Student: The target is a pentatricopeptide repeat-containing protein from Pentapetalae: MKSLQREFLRMLDAGFRPDLTSFNIRALAFSRMSLFWDLHLSLEHMKHEKVTPDLVTYGCVVDAYLDRRLGRNLDFALGKMYMDDHPLVSTDPFVFEVLGKGDFHSSSESLLEFTRQREWTYKELIATYLKKRYRSNQIFWNY

The starting design is a 72-residue minibinder: GKSSEEYSASIEEQRELLKEAKKLADKVQKENPGKSVDELFEIAKKELKKSGGFSPKQIFTIMLLFLLLVIQ

Here is the predicted structure of the unmutated complex.
């Protein structure tokens, strides 16, 4: 996967500007492979390029950590994503259409549809998801 | 962000790029059994550039989608 990261950077050096879709595709790849270091480097690259994370981006992080029962590490990862700025939830419809959804994304989509009159931040959405998952699936924290 | 018309056009373009990525992944994996992801990526990139029908940005998107398809 270091070779993968290098090839991505080579494509960028060839004059391609990354956008939210490009970053989300890469983050999905690292998330599905449980490559946490590469996922975090990808998120830092996204921050450097001033591309704002969306529901897909947060889903990559949440799903990767919870599939490994790494709840303490999840808190640290979420802190790095500027959740304290309280951005309102947004989505990339391309990922919805063509690449499939993780459990956090699918669960969140249903909740957002059900509660359309409410504005959600990512922090609130993730907290709600964790409460529901704890009750339903017995989340075991590394704590 | 985007208007409904812009969203529809963008999604349709991305669907076409995904279709090309699927064709490329199927072909390259079938023709190169046992190759690593890095090897397949380089083979696919050469094949895509040789076909010549895509802008540099489109090639970039196809190669990212190719990668995601291969690592599944």
């Amino acid at each position: 996967m270091k070779s993968l990261q290098r090839e991505f950077l080579r494509m960028l050096d060839a004059g391609f500007r990354p956008d939210l879709t490009s970053f989300n595709i890469r983050a999905l790849a690292f998330s599905r492979m449980s490559l946490f270091w590469d996922l975090h480097l990808s998120l830092e690259h996204m921050k450097h390029e001033k591309v704002t994370p969306d529901l897909v981006t947060y889903g990559c992080v949440v799903d990767a950590y919870l599939d490994r029962r790494l709840g303490r590490n999840l808190d640290f990862a979420l802190g790095k994503m500027y959740m304290d700025d309280h951005p309102l939830v947004s989505t990339d419809p391309f990922v919805f259409e063509v690449l499939g959804k993780g459990d956090f994304h699918s669960s969140s989509e249903s909740l957002l549809e059900f509660t359309r009159q409410r504005e959600w931040t990512y922090k609130e959405l993730i907290a709600t998801y964790l409460k529901k998952r704890y009750r339903s699936n017995q989340i075991f924290w590394n704590y | 962000g985007k208007s409904s018309e812009e969203y529809s056009a963008s999604i349709e373009e991305q669907r076409e790029l995904l279709k090309e990525a699927k064709k490329l992944a199927d072909k390259v994996q079938k023709e190169n059994p046992g190759k690593s992801v890095d090897e397949l990526f380089e083979i696919a990139k050469k094949e895509l550039k040789k076909s010549g029908g895509f802008s540099p940005k489109q090639i970039f998107t196809i190669m990212l989608l190719f990668l995601l398809l291969v690592i599944q």

How does it sit on the target?

Tutor: All structures and outcomes here are computed, not measured, so real binding may differ. Binder helix 3 lays Phe60, Leu64, Leu65, Leu67 and Leu68 across a hydrophobic surface that includes target Leu4, Phe8, Met11, Phe16 and Ile25. Helix 2 faces target Ser3 and Glu7, while helix 1 reaches the target's Phe94, Glu97 and Val98.

Student: What does the trial V37T/K45R/T61H do to this binder?

Tutor: Predicted stability is about unchanged, so the start remains the incumbent, the best design so far. Binder Arg45 keeps the lysine's salt bridge to target Glu7 but lies against the positive target Arg10. Binder His61 adds a hydrogen bond to target Ser22, and position 37 stays out of contact.

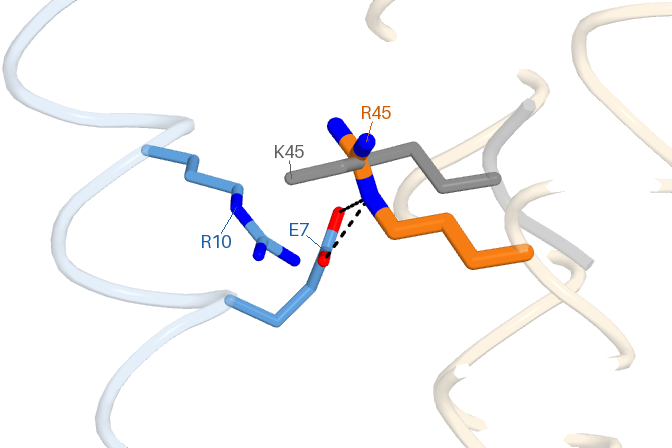
K45R beside target Glu7 and Arg10, with the old side chain gray, the new one orange and target residues blue. Here and below, any dashes link polar atoms that lie close in one sampled model; a bond that most other predictions lack is treated as absent in the text.

Student: And Q14E/D38E?

Tutor: The pair is predicted to destabilize the complex. Binder Gln14 rests on target Phe94 and binder Asp38 hydrogen-bonds to target Ser3, but the variant cannot be placed reliably, and neither edit can be singled out.

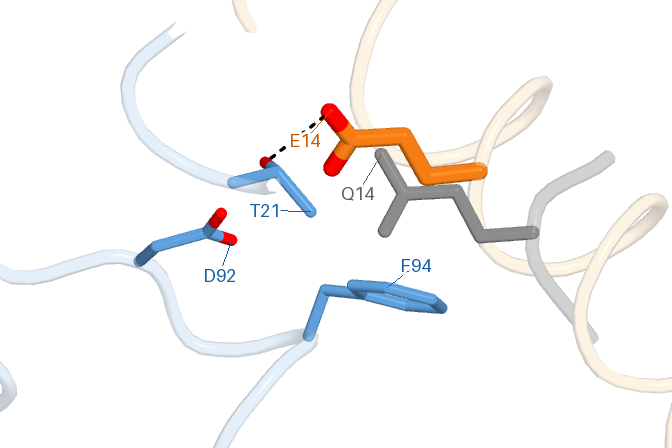
Q14E with target Thr21, Asp92 and Phe94.

Student: What about L68K?

Tutor: It is predicted to destabilize the complex, leaving the binder's placement uncertain. Binder Leu68 nestles among target Ile25, Leu28, Ala29 and Leu99, and burying a charge in that nonpolar patch is probably costly.

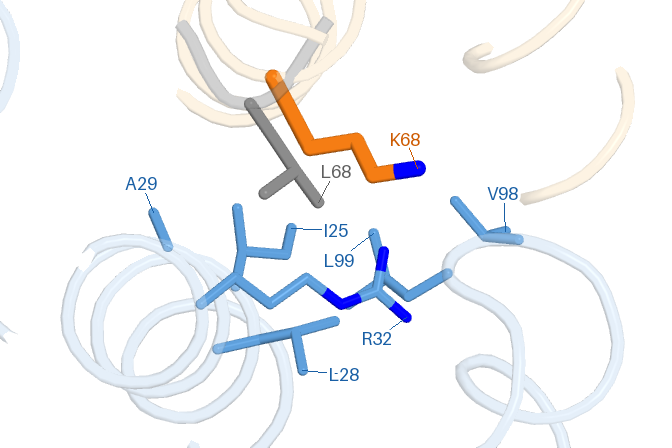
L68K with target Ile25, Leu28, Ala29 and Leu99.

Student: How does A9F fare?

Tutor: No real change in stability is predicted. Neither side chain at this binder loop position engages the target consistently. The backbone of binder Ser8 gains a hydrogen bond to target Asp19, but the incumbent stays.

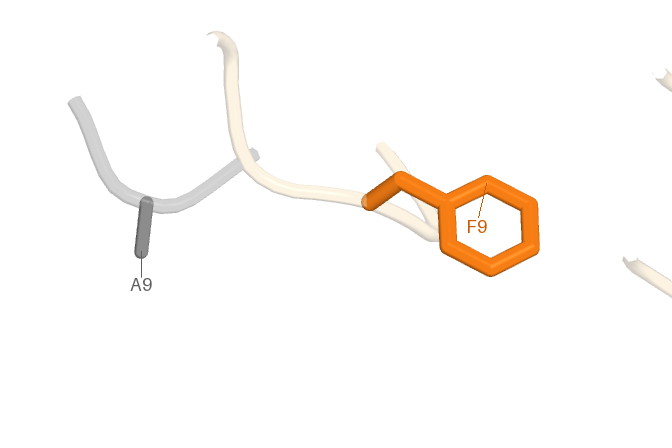
A9F, with the old binder laid onto the new pose and no target residue near enough to draw.

Student: And R15K/L67M?

Tutor: The predicted effect is neutral. Binder Lys15 preserves the arginine's salt bridge to target Glu97. Binder Met67 covers target Leu4 as the leucine does and also reaches target Met1. Both edits conserve the chemistry, which may explain the tie.

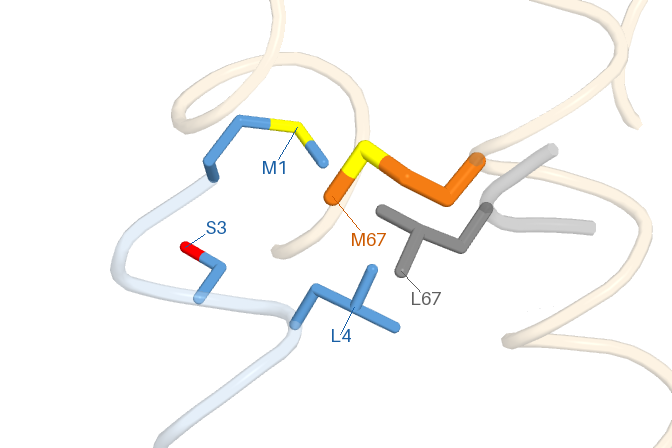
L67M with target Met1, Ser3 and Leu4.

Student: What happens with D38W?

Tutor: This edit is predicted to destabilize the complex, and no dependable arrangement emerges. The bulky tryptophan probably fits poorly where the small binder Asp38 hydrogen-bonds to target Ser3.

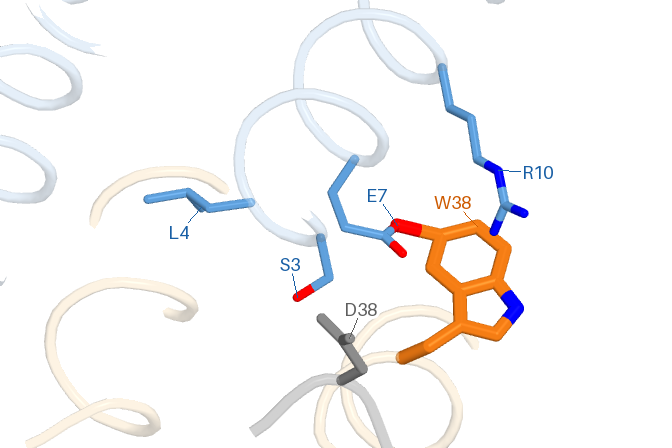
D38W with target Ser3, Leu4, Glu7 and Arg10.

Student: What about E5K/Q14N/F41V?

Tutor: Together they are predicted to stabilize the complex, giving a new incumbent. Binder position 14 trades contact with target Phe94 for a hydrogen bond to target Thr21, a natural partner for an amide. Binder Val41 only grazes target Glu7, where the phenylalanine lay against it, and position 5 remains uninvolved. Binder Glu42 also gains a salt bridge to target Arg10. The credit cannot be divided among the edits.

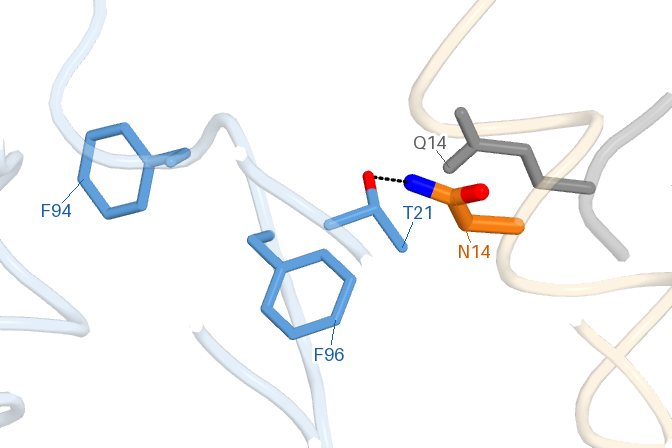
Q14N with target Thr21, Phe94 and Phe96.

Student: From that incumbent, what does R15I/K45R do?

Tutor: It leaves predicted stability about level and is not kept. Binder Ile15 gives up the salt bridge to target Glu97 and just brushes target Phe94, suggesting that bridge is dispensable. Binder Arg45 still pairs with target Glu7 and adds contact with target Arg10.

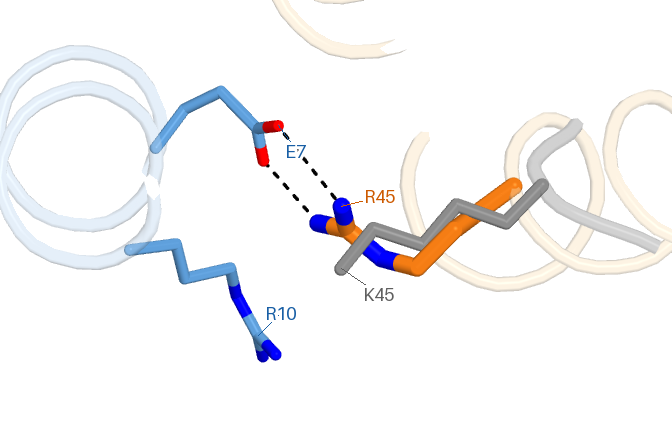
K45R with target Glu7 and Arg10.

Student: And L18Y/K45R/P56E?

Tutor: This set is predicted to stabilize the complex, and all three carry forward. Binder Tyr18 lies against target Phe94 and Val98, whereas the leucine met target Leu99; a broad ring may suit that nonpolar loop. Binder Glu56 touches target Phe16 as the proline did, and binder Arg45 again meets target Glu7 and Arg10. K45R also appears in two neutral trials, which hints that the other edits matter, though none is isolated.

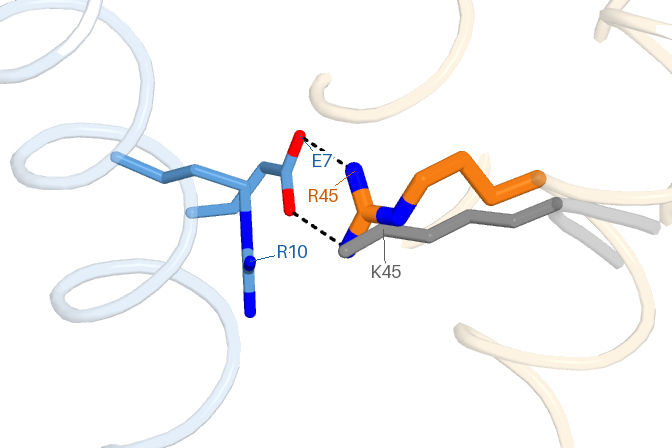
K45R with target Glu7 and Arg10.

Student: How about D38M/F60D/T61A?

Tutor: It is predicted to destabilize the complex greatly, with no trustworthy placement. In the incumbent, binder Phe60 covers target Arg10, Met11, Ala14 and Phe16, a largely nonpolar patch that probably suits aspartate badly. Methionine also cannot replace binder Asp38's polar bonds to target Ser3 and Arg6. Binder Thr61 only skims target Thr21 and Ile25, but any of the edits could contribute.

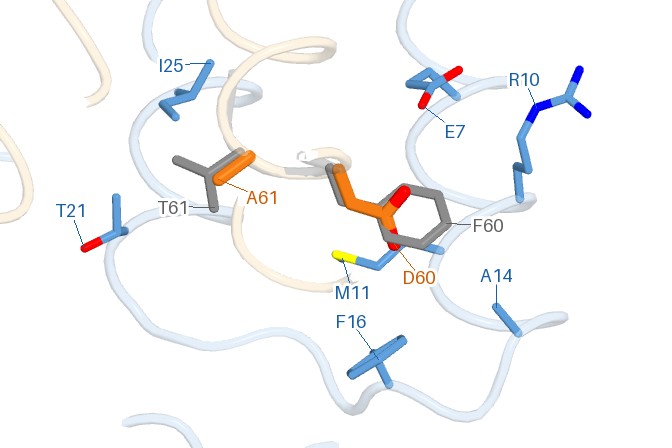
F60D/T61A laid onto the earlier design's pose, with target Met11, Ala14, Phe16, Thr21 and Ile25.

Student: What comes of D38E/E42D/R45K?

Tutor: Predicted stability hardly moves, so the incumbent stands. Binder Glu38 keeps the hydrogen bond to target Ser3 but loses the bridge to target Arg6. Binder Lys45 still pairs with target Glu7, and position 42 has no lasting partner either way. Since D38E is tolerated here, Q14E may explain the earlier loss, although the backgrounds differ.

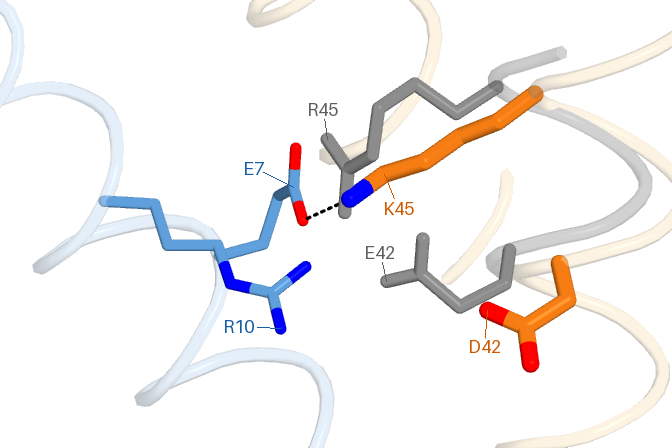
R45K/E42D with target Glu7 and Arg10.

Student: And M63L/L67A?

Tutor: The pair is predicted to stabilize the complex and joins the incumbent. Binder Leu63 keeps the methionine's contact with target Glu7. Binder Ala67 retains target Leu4 but lets go of target Ser3 and Glu7. Meanwhile binder Val37 and Asp38 make new contacts with target Ser3, so a smaller side chain may let helix 2 settle closer, though neither edit is tested alone.

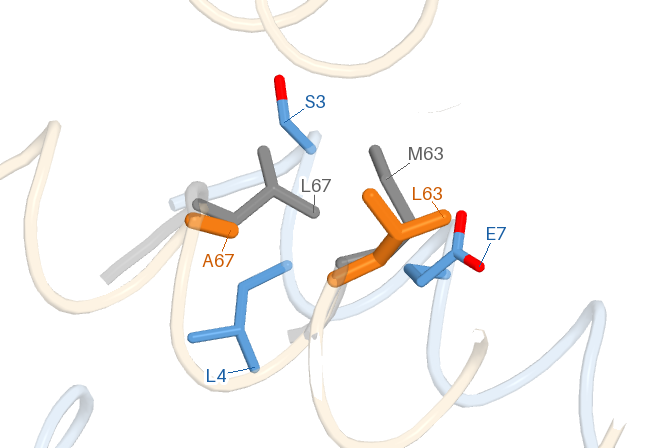
L67A/M63L with target Ser3, Leu4 and Glu7.

Student: What does S8P/T61H do?

Tutor: It is predicted to destabilize the complex. Binder His61 replaces the threonine's faint contacts with hydrogen bonds to target Asp19 and Ser22, and binder Pro8 newly grazes target Asp92, so the contacts don't explain the loss. Proline might strain the loop, since T61H also appears in a neutral trial.

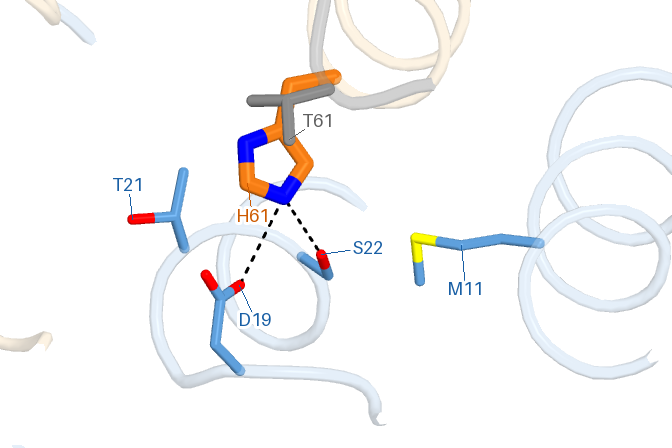
T61H with target Met11, Asp19, Thr21 and Ser22.

Student: What about K57R?

Tutor: This single edit is predicted to stabilize the complex and is kept. Binder Arg57 preserves the lysine's contact with target Phe16 and salt bridge to target Asp19, and adds a hydrogen bond to target Ser22. Its branched guanidinium group probably helps by serving two polar partners at once.

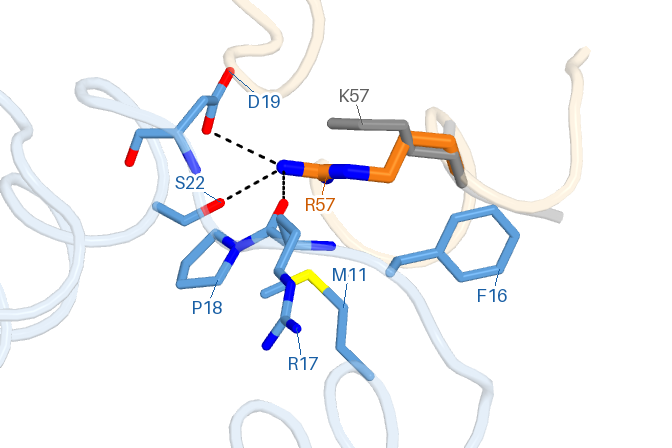
K57R with target Phe16, Asp19 and Ser22.

Student: And I11Y/Y18D/L64F?

Tutor: A large destabilization is predicted, and the binder shifts. Binder Leu64 fits among target Leu4, Glu7, Phe8, Ser22 and Ile25; phenylalanine keeps Leu4 and Ile25 but moves toward target Arg26 and Ala29. Binder Asp18 puts a charge against target Phe94 and Val98, while position 11 trades target Asp92 for Pro93, Phe94 and Glu97. The hydrogen bond from binder Asn14 disappears. Crowding and misplaced charge may both contribute.

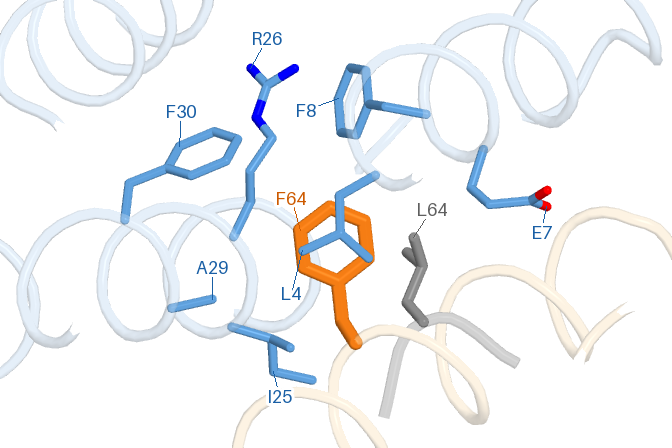
L64F with target Leu4, Phe8, Ile25, Arg26 and Ala29.

Student: How does R45A/R57L/L64F fare?

Tutor: It is predicted to destabilize the complex severely, again shifting the binder. Binder Ala45 and Leu57 forfeit the salt bridges to target Glu7 and Asp19, and binder Phe64 leaves target Phe8 and Ile25 for Arg26 and Phe30. Both shifted variants share L64F, which suggests the ring is too large without proving it.

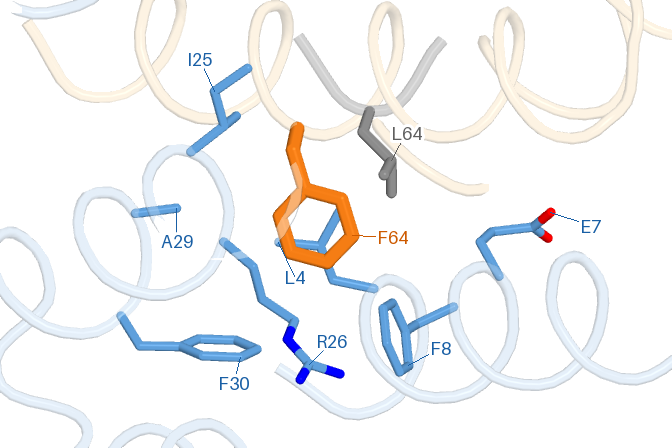
L64F with target Leu4, Phe8, Ile25, Arg26 and Phe30.

Student: Which design is best overall?

Tutor: The one carrying E5K/Q14N/L18Y/F41V/K45R/P56E/K57R/M63L/L67A. It is predicted to form a far more stable complex than the start, with a confidently modelled interface. Its sequence is: GKSSKEYSASIEENRELYKEAKKLADKVQKENPGKSVDELVEIARKELKKSGGFSERQIFTILLLFALLVIQ

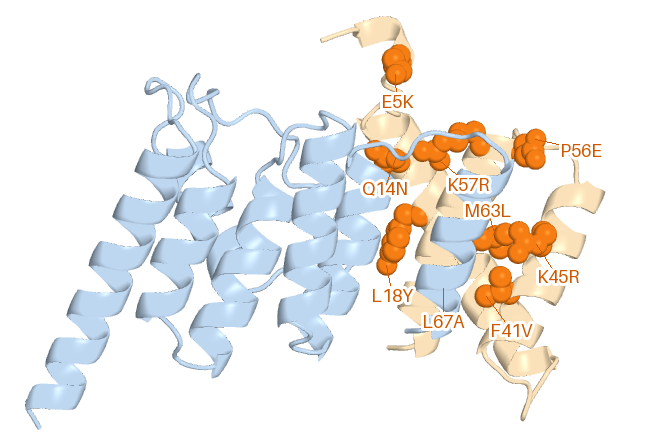
The final complex, with the target pale blue, the binder pale orange and side chains that differ from the start as orange spheres.

Student: So what does this target want from a binder?

Tutor: The predictions favor a hydrophobic face on binder helix 3: aromatic Phe60 over target Met11 and Phe16, Leu64 among target Leu4, Phe8 and Ile25, and Leu68 against target Ile25 and Ala29.

Around that face they favor matched polar partners. The clearest is binder Arg57, reaching target Asp19 and Ser22. Others are an acid at binder position 38 for target Ser3 and a positive side chain at 45 for target Glu7. Binder Asn14 by target Thr21, Tyr18 by target Val98 and a small Ala67 by target Leu4 are favored too, but only as parts of combined edits.

The predictions argue against lysine at binder position 68 and tryptophan at 38. Less directly, they disfavor acids at 14, 18 and 60, a bulky ring at 64, and removing the positive charges at 45 and 57.